# Mutating a minibinder against bacterial N-acetylglutamate synthase

The target is bacterial N-acetylglutamate synthase.

Target sequence: MDGKRMNVPITGSSGQSNADTVFHFHQEGSTVTAHYAGGTVVHGYLVGLLHGDQLEFRYAQLDTNGKLYGGHSVCELEMTSSGRIRMYEHFEWDSQEGSGTNVFEELPAESADEA

Starting binder sequence: LSRLARRNIRRNADVFAQMKRRIRDPGELYRVMYRFARFALRQQFGPNPSRRRAVEVVRAVLAAQ

Here is the predicted structure of the unmutated complex.
């Protein structure tokens, strides 16, 4: 996952992330971190462990109203036919009630031109 | 249609609808819906999801057109 950018084009109704929320992943061995922002998320950070195609992580984020949120997630990664990563996430909030499922997609190389 | 398949469809109806709108290739749509349905069954309903139940979910969602 190191150096990959992903967004959340398919999001469950309880989630805050969406296609405007861009995740910047870093990986060293089994350790995965990311920061993210976009949509209603001003700042978000996650830290987790990747074993095979299973990622588990904990996250904390601030929304556009300055509210603090946190939770934990388990994910399954797959390699698409284009060689990009798709990630299925089940998230559970710790800061409030609720859970849901998101689908992440790796952003194409031309998305780097927007930076 | 099994009870677990019905619950999966109901709980994830918004996600399935987004997939149908976003994924134009029929083969890719089926594959992504299947992978998601299996993933969701495992997370929401227990560690031993039936592949047959995931197929039930996908077929029902695609037939509901």
């Amino acid at each position: 996952m190191d150096g990959k950018r992903m967004n959340v084009p398919i999001t469950g109704s309880s989630g805050q992330s969406n296609a405007d929320t861009v995740f910047h992943f870093h990986q060293e061995g089994s350790t995965v971190t990311a920061h993210y922002a976009g949509g209603t998320v001003v700042h978000g950070y996650l830290v987790g462990l990747l074993h095979g195609d299973q990622l588990e992580f904990r996250y904390a984020q601030l929304d556009t109203n300055g509210k603090l949120y946190g939770g934990h997630s388990v994910c399954e990664l797959e390699m698409t036919s284009s060689g990009r990563i798709r990630m299925y996430e089940h998230f559970e909030w710790d800061s409030q009630e609720g859970s849901g499922t998101n689908v992440f997609e790796e952003l194409p190389a031309e998305s780097a031109d927007e930076a | 249609l099994s009870r677990l398949a019905r619950r999966n469809i109901r709980r994830n109806a918004d996600v399935f609808a987004q997939m149908k709108r976003r994924i134009r290739d029929p083969g890719e749509l089926y594959r992504v819906m299947y992978r998601f349905a299996r993933f969701a069954l495992r997370q929401q309903f227990g560690p031993n999801p039936s592949r047959r139940r995931a197929v039930e979910v996908v077929r029902a969602v695609l037939a509901a057109q």

All structures here, and all effects of mutations on binding, are computed rather than measured.

## Design 1: S2D/Q18E/M19L/V57F

In the starting binder, Q18 and M19 on helix 1 rest against target I10, and Q18 also hydrogen-bonds to the backbone of target T11. Binder S2 and V57 make no lasting contact.

With S2D/Q18E/M19L/V57F, predicted affinity falls sharply, and the starting binder remains the current lead. The model cannot place the mutant reliably. Glutamate lacks glutamine's hydrogen-bond donor, which makes Q18E a suspect, but any of the mutations could contribute.

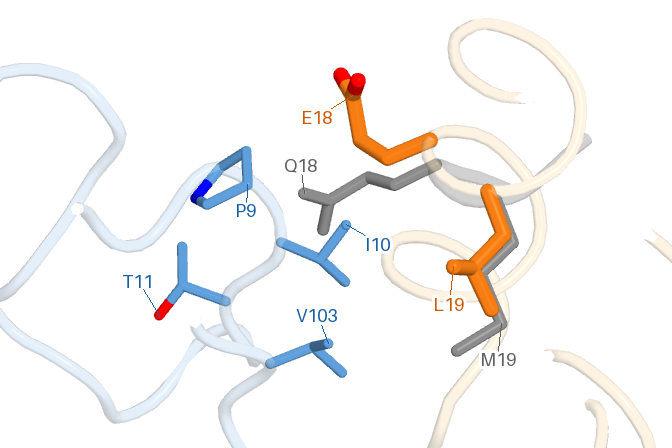
Q18E and M19L near target P9, I10, T11 and V103, with old side chains gray, new ones orange and target residues blue. These views use one predicted model apiece and draw its polar contacts as dashes; a bond that most other predictions lack is treated as absent in the text.

## Design 2: N8F

N8F replaces a helix 1 asparagine that has no regular contact with the target.

The modelled interaction gets much stronger, and this becomes the current lead. F8 also stays off the target, while binder A40 gains contact with target T101 and binder R22 loses target I10. These shifts do not readily explain so large a gain; the ring may help organize the binder's own helices.

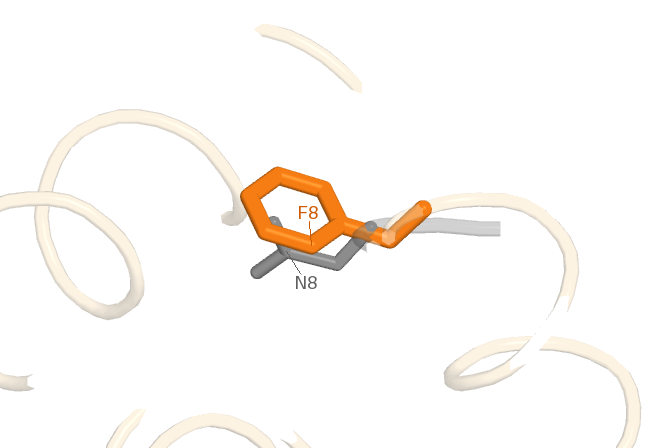
N8F, with no target residue near enough to draw.

## Design 3: V58T

V58T puts a polar side chain of similar shape at a helix 3 position outside the interface.

Predicted binding is essentially unchanged, and the mutation is not kept. T58 does not engage the target either, which probably explains the tolerance.

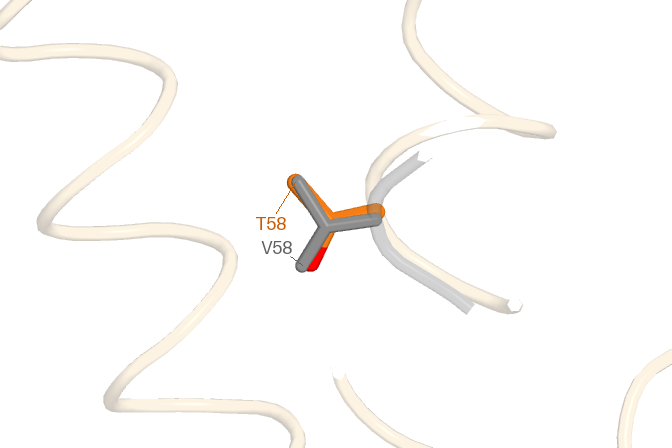
V58T, with no target residue within drawing distance.

## Design 4: F39Y

Binder F39, on helix 2, lies across the target's strands, touching C75, E76, Y88, E89, H90 and T101. F39Y adds a hydroxyl to its ring.

The calculation strongly disfavors this design. Y39 keeps most of those contacts and hydrogen-bonds to the backbone of target V74 and H90, while binder R35 stops resting against target E78. The new bonds may not repay the cost of taking a hydroxyl out of water and fitting it into a snug site.

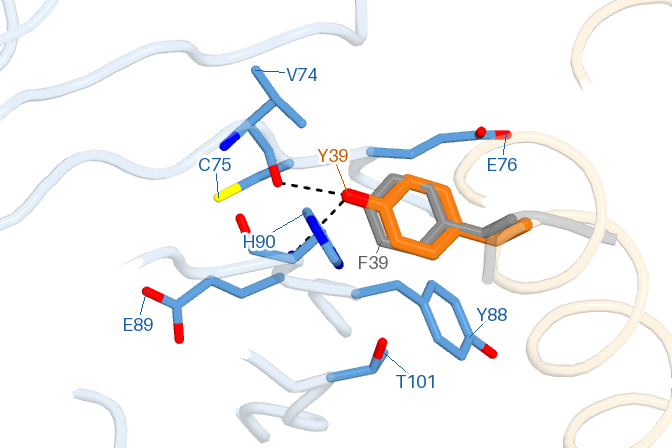
F39Y among target V74, C75, E76, Y88, E89, H90 and T101.

## Design 5: M19G/E28D/R35K/F39I

These mutations all fall at the interface. Binder M19 touches target I10, binder E28 pairs with target R86, binder R35 forms salt bridges with target E76 and E78, and binder F39 covers the patch around target Y88.

By the model, the design is far less likely to bind, and it is dropped. No dependable bound arrangement emerges. Every replacement shortens a side chain, so packing and charge pairing may suffer together.

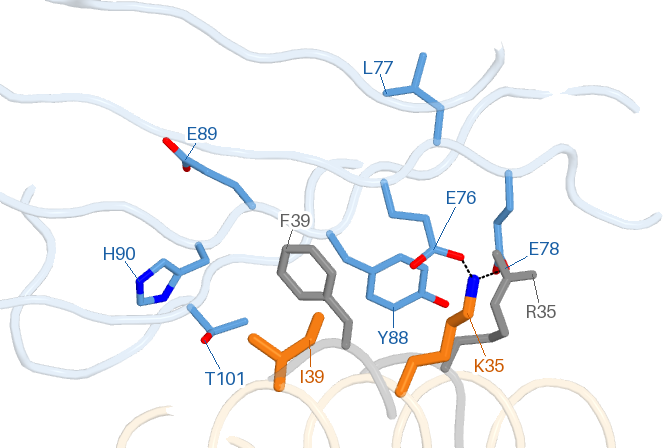
F39I and R35K beside target E76, E78, Y88, H90 and their neighbors.

## Design 6: D14A/M19F/I23L

Before these mutations, binder D14 grazes target T11, binder M19 meets target I10, and the binder's loop residue I23 has no lasting target partner.

Predicted binding is reduced, so the current lead stands. F19 reaches target V103 as well as I10, while A14 and L23 make no steady contact. The rigid ring may fit less well than flexible methionine, though its effect is not isolated.

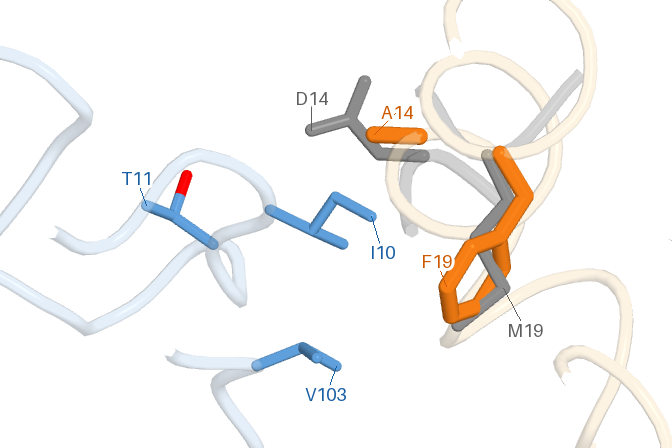
M19F and D14A with target I10, T11 and V103.

## Design 7: Q18F

Q18F alone replaces the glutamine that leans on target I10 and bonds to the T11 backbone.

The modelled interaction gets much weaker, and Q18 stays. The mutant has no trustworthy position on the target. A phenyl ring cannot supply that hydrogen bond, and extra hydrophobic surface is apparently no substitute.

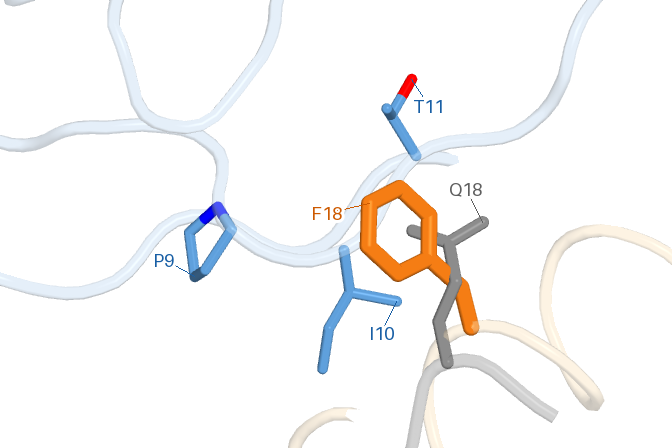
Q18F next to target P9, I10 and T11.

## Design 8: Q43R

Binder Q43, on helix 2, sits against target H90. Q43R makes it longer and positively charged.

Predicted affinity falls, and the mutation is set aside. R43 touches target V74 and H90 but forms no salt bridge, so it may be bringing an unpaired charge into the interface.

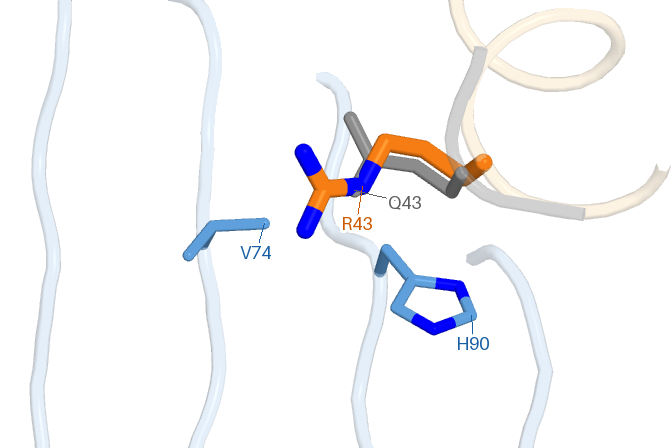
Q43R alongside target V74 and H90.

## Design 9: D14P/I23L/V32L

Of the binder residues mutated here, V32 rests on target R86, D14 brushes target T11, and I23 has no regular contact.

The calculation shows no real preference, and the current lead is retained. L32 adds contact with target Y88, while P14 and L23 stay off the target. Binder R22 regains target I10 and pairs with target E105, but binder E28 loses its salt bridge to target R86. The gains and losses may cancel.

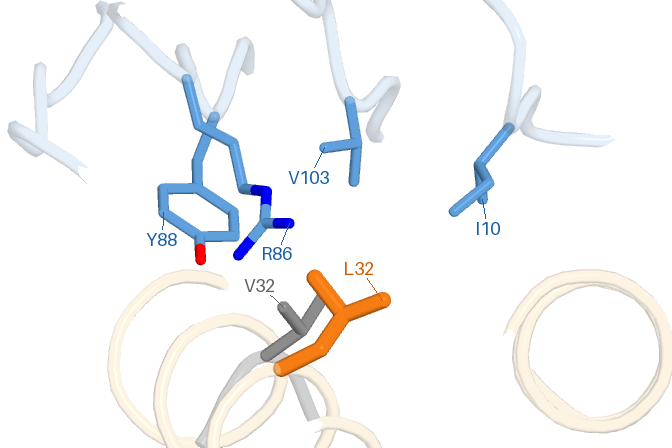
V32L with target I10, R86, Y88 and V103.

## Design 10: F36N

Binder F36 lies against target Y88 and T101. F36N trades its ring for a small polar amide.

Predicted binding is greatly reduced, so F36 is kept. N36 touches only Y88, and binder F39 and A40 also lose target T101, although binder Q43 gains target V74. The ring probably both buries surface and helps seat this stretch of helix 2.

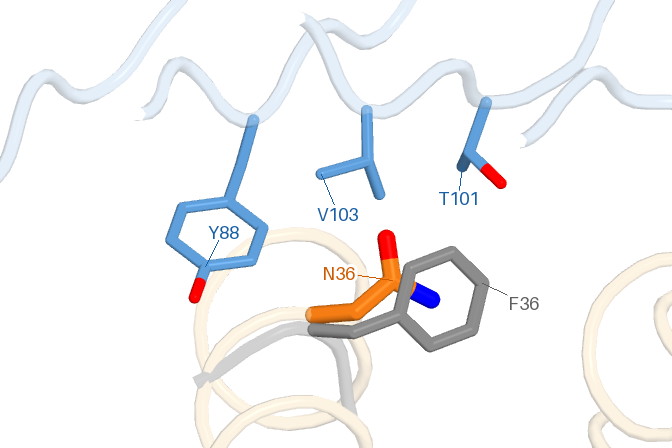
F36N facing target Y88, T101 and V103.

## Design 11: N12H/R35I/A40V

This design mutates binder N12, which has no steady contact; A40, which touches target T101; and R35, which bridges to target E76 and E78 while lying along E78 and Y88.

Predicted affinity rises, and all three mutations join N8F in the current lead. I35 keeps the packing without the salt bridges, H12 and V40 only skim T101, binder V15 loses target I10, and binder F39 loses T101. The contacts do not explain the gain, and no single mutation can be credited.

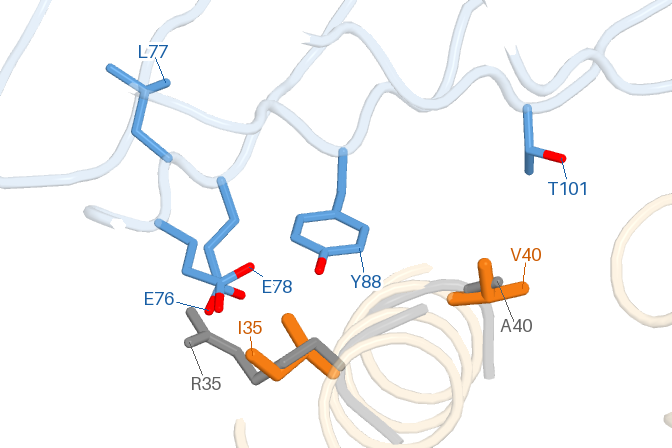
R35I and A40V near target E76, L77, E78, Y88 and T101.

## Design 12: A5L/D14P/I35R/E56R

I35R restores arginine where isoleucine touches target E78 and Y88. D14P replaces a residue that grazes target T11, while A5L and E56R alter positions outside the interface.

The modelled interaction gets stronger, making this the current lead. R35 recovers its salt bridges to target E76 and E78, and binder F36, V40 and Q43 settle against target V103, T101 and V74, respectively. L5, P14 and R56 make no lasting contact. Returning a positive charge to the acidic patch is a plausible cause, though not an isolated one; design 11 may have advanced despite R35I.

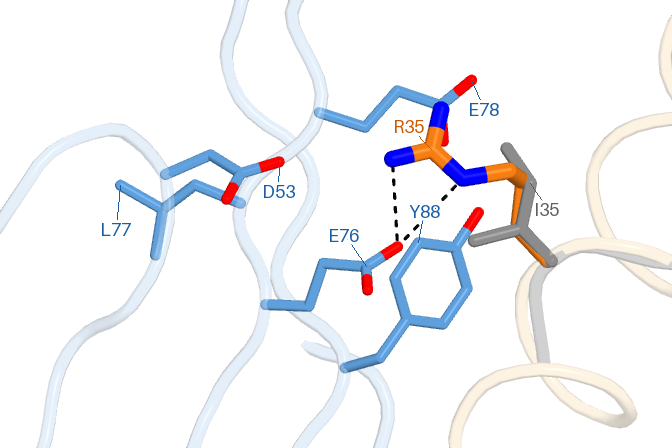
I35R with target D53, E76, L77, E78 and Y88.

## Design 13: Q18N

Q18N shortens by one carbon the side chain that meets target I10 and bonds to the T11 backbone, while keeping an amide.

Predicted affinity drops steeply, and the current lead holds. N18 only brushes I10 and T11, without the hydrogen bond. Reach appears to matter here along with chemistry.

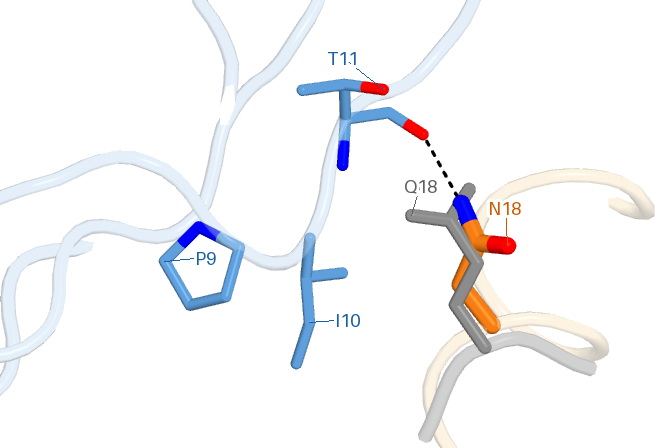
Q18N beside target P9, I10 and T11.

## Design 14: Q18E/P26N/R53V/V61L

Q18E puts an acid in place of the amide bonded to target T11. P26N, R53V and V61L change binder residues with no regular target contact.

This combination is heavily disfavored by the calculation and is discarded. E18 lacks the hydrogen bond and merely skims target P9 and I10. Binder R22 loses target I10 and E105, and binder Q43 loses target V74, though binder F39 regains target T101. The missing bond fits the other results at position 18, but the accompanying mutations could also matter.

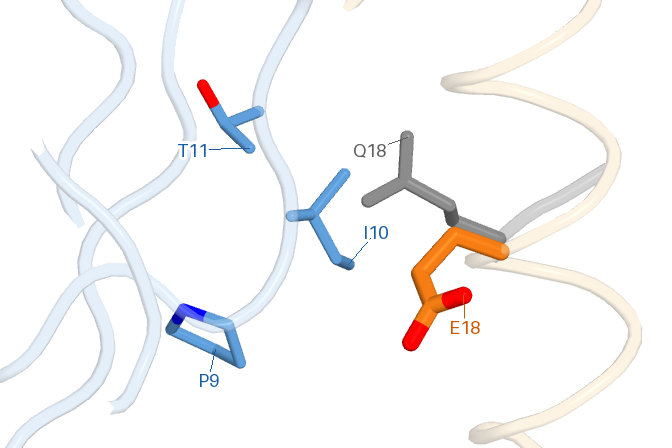
Q18E near target P9, I10 and T11.

## Design 15: H12S

Binder H12 makes only glancing contact with target T101. H12S shrinks it to serine.

The model finds the mutant much less likely to bind, so H12 remains. S12 has no steady contact, binder F36 loses target V103, and binder F39 and Q43 lose target V74. Histidine's bulk may help position helix 2, which would also fit the gain when it replaced the smaller asparagine in design 11.

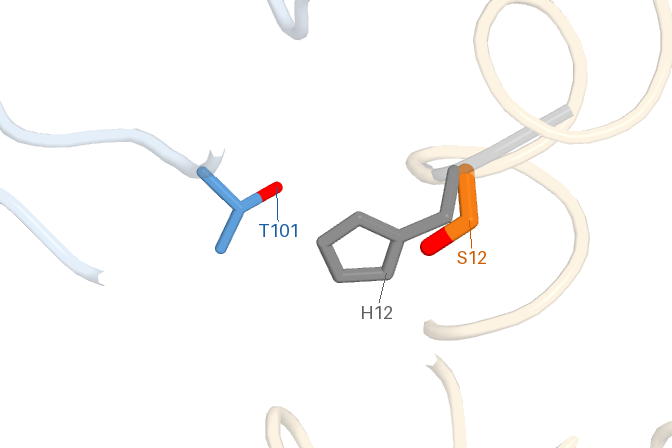
H12S with target T101.

## Design 16: R22L/R31N/F39N

In the current lead, binder R22 touches target P9 and I10 and pairs with target E105, binder R31 pairs with target E78, and binder F39 spans target V74 to E76 and Y88 to H90.

Replacing all three makes the modelled interaction far weaker, and none of the mutations is kept. No reliable complex is predicted. Removing salt bridges and a central ring together probably strips away too much, although the individual costs are unknown.

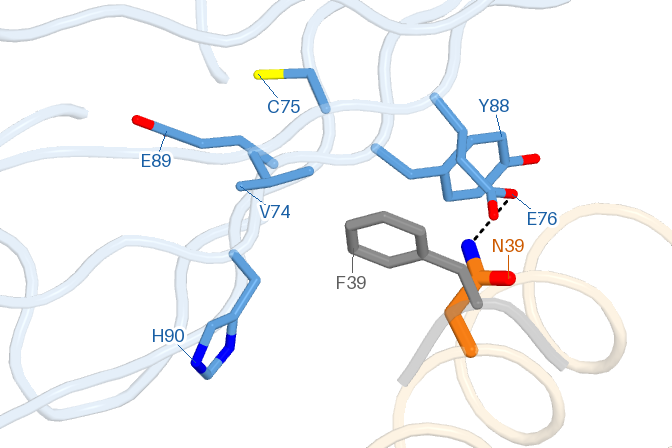
F39N among target V74, C75, E76, Y88, E89 and H90.

## Design 17: Q18E/E28D/V32F/Q43R

These mutations span the interface: binder Q18 meets target I10 and T11, binder E28 and V32 meet target R86, and binder Q43 meets target V74 and H90.

Predicted binding is sharply reduced, leaving the current lead in place. F32 adds target Y88 and V103, and R43 hydrogen-bonds to H90 and pairs with target E92. However, E18 lacks the backbone bond, and D28, though still paired with R86, sits near the like charge of target E78, which loses its bridge to binder R35. These costs plausibly outweigh the new contacts.

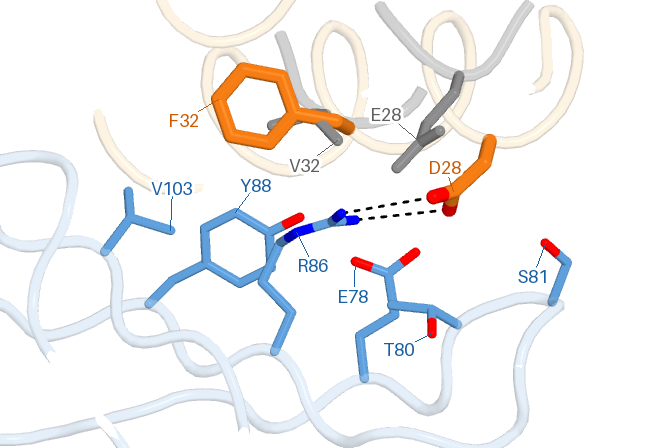
V32F and E28D with target E78, T80, S81, R86, Y88 and V103.

## Design 18: V32F/M33L/R59D

V32F enlarges the binder residue resting on target R86, while M33L and R59D alter positions without lasting target contact.

Predicted affinity falls, and the design is not adopted. F32 reaches target I10, R86, Y88 and V103, but the salt bridges from binder E28 to target R86 and from binder R38 to target E76 disappear, and binder F39 loses target V74. The ring may crowd its neighbors, or the other mutations may disturb the binder's fold.

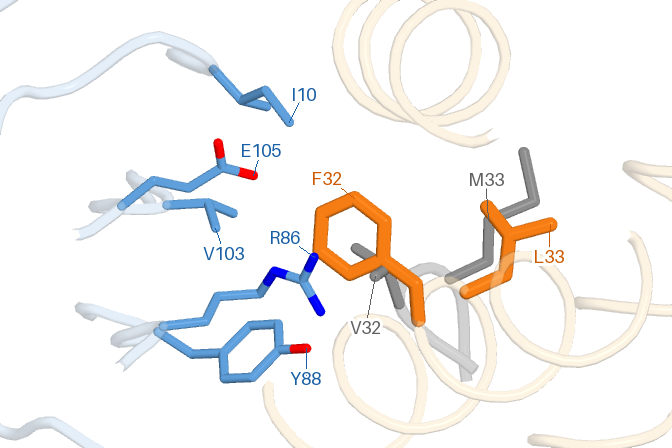
V32F and M33L near target I10, R86, Y88, V103 and E105.

## The final lead

Design 12 is the best overall, with predicted binding far better than at the start. It carries A5L/N8F/N12H/D14P/A40V/E56R, with position 35 back at its original arginine.

Final binder sequence: LSRLLRRFIRRHAPVFAQMKRRIRDPGELYRVMYRFARFVLRQQFGPNPSRRRAVRVVRAVLAAQ

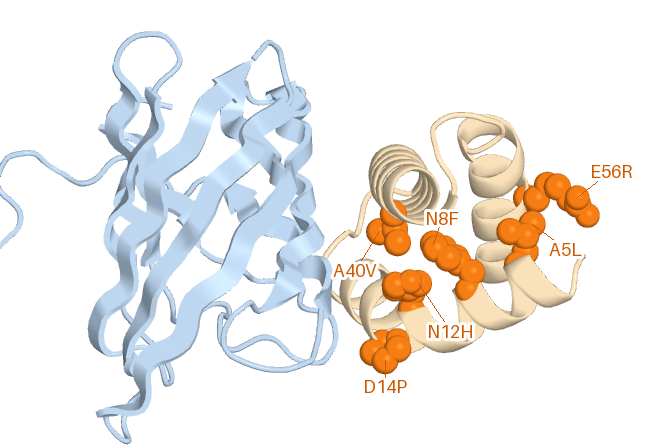
The whole final complex, with the target pale blue, the binder pale orange and side chains that differ from the start as orange spheres.

## What this target wants from a binder

The predictions favor a helix that lays phenylalanines at binder positions 36 and 39 across the target's strands around Y88. Asparagine at 36 and tyrosine at 39 are each strongly disfavored. Nearby, binder V32, V40 and Q43 complete the packing, and glutamine is preferred to arginine at 43.

On helix 1, the predictions favor glutamine at 18, apparently for an amide long enough to reach the backbone of target T11, with binder M19 and R22 against target I10. They also favor F8 over asparagine and H12 over serine, even though these binder residues touch the target little or not at all.

Complementary charges surround this core in the favored design. Binder R31, R35, R38 and R42 face target E76 and E78, binder E28 pairs with target R86, and binder R22 pairs with target E105. No single mutation tests these pairs, so their individual worth is less certain.

The calculations argue against replacing Q18, making the central rings more polar, or shrinking H12. More tentatively, they argue against phenylalanine at binder positions 19 and 32, where it adds contacts but appears only in designs with weaker predicted binding.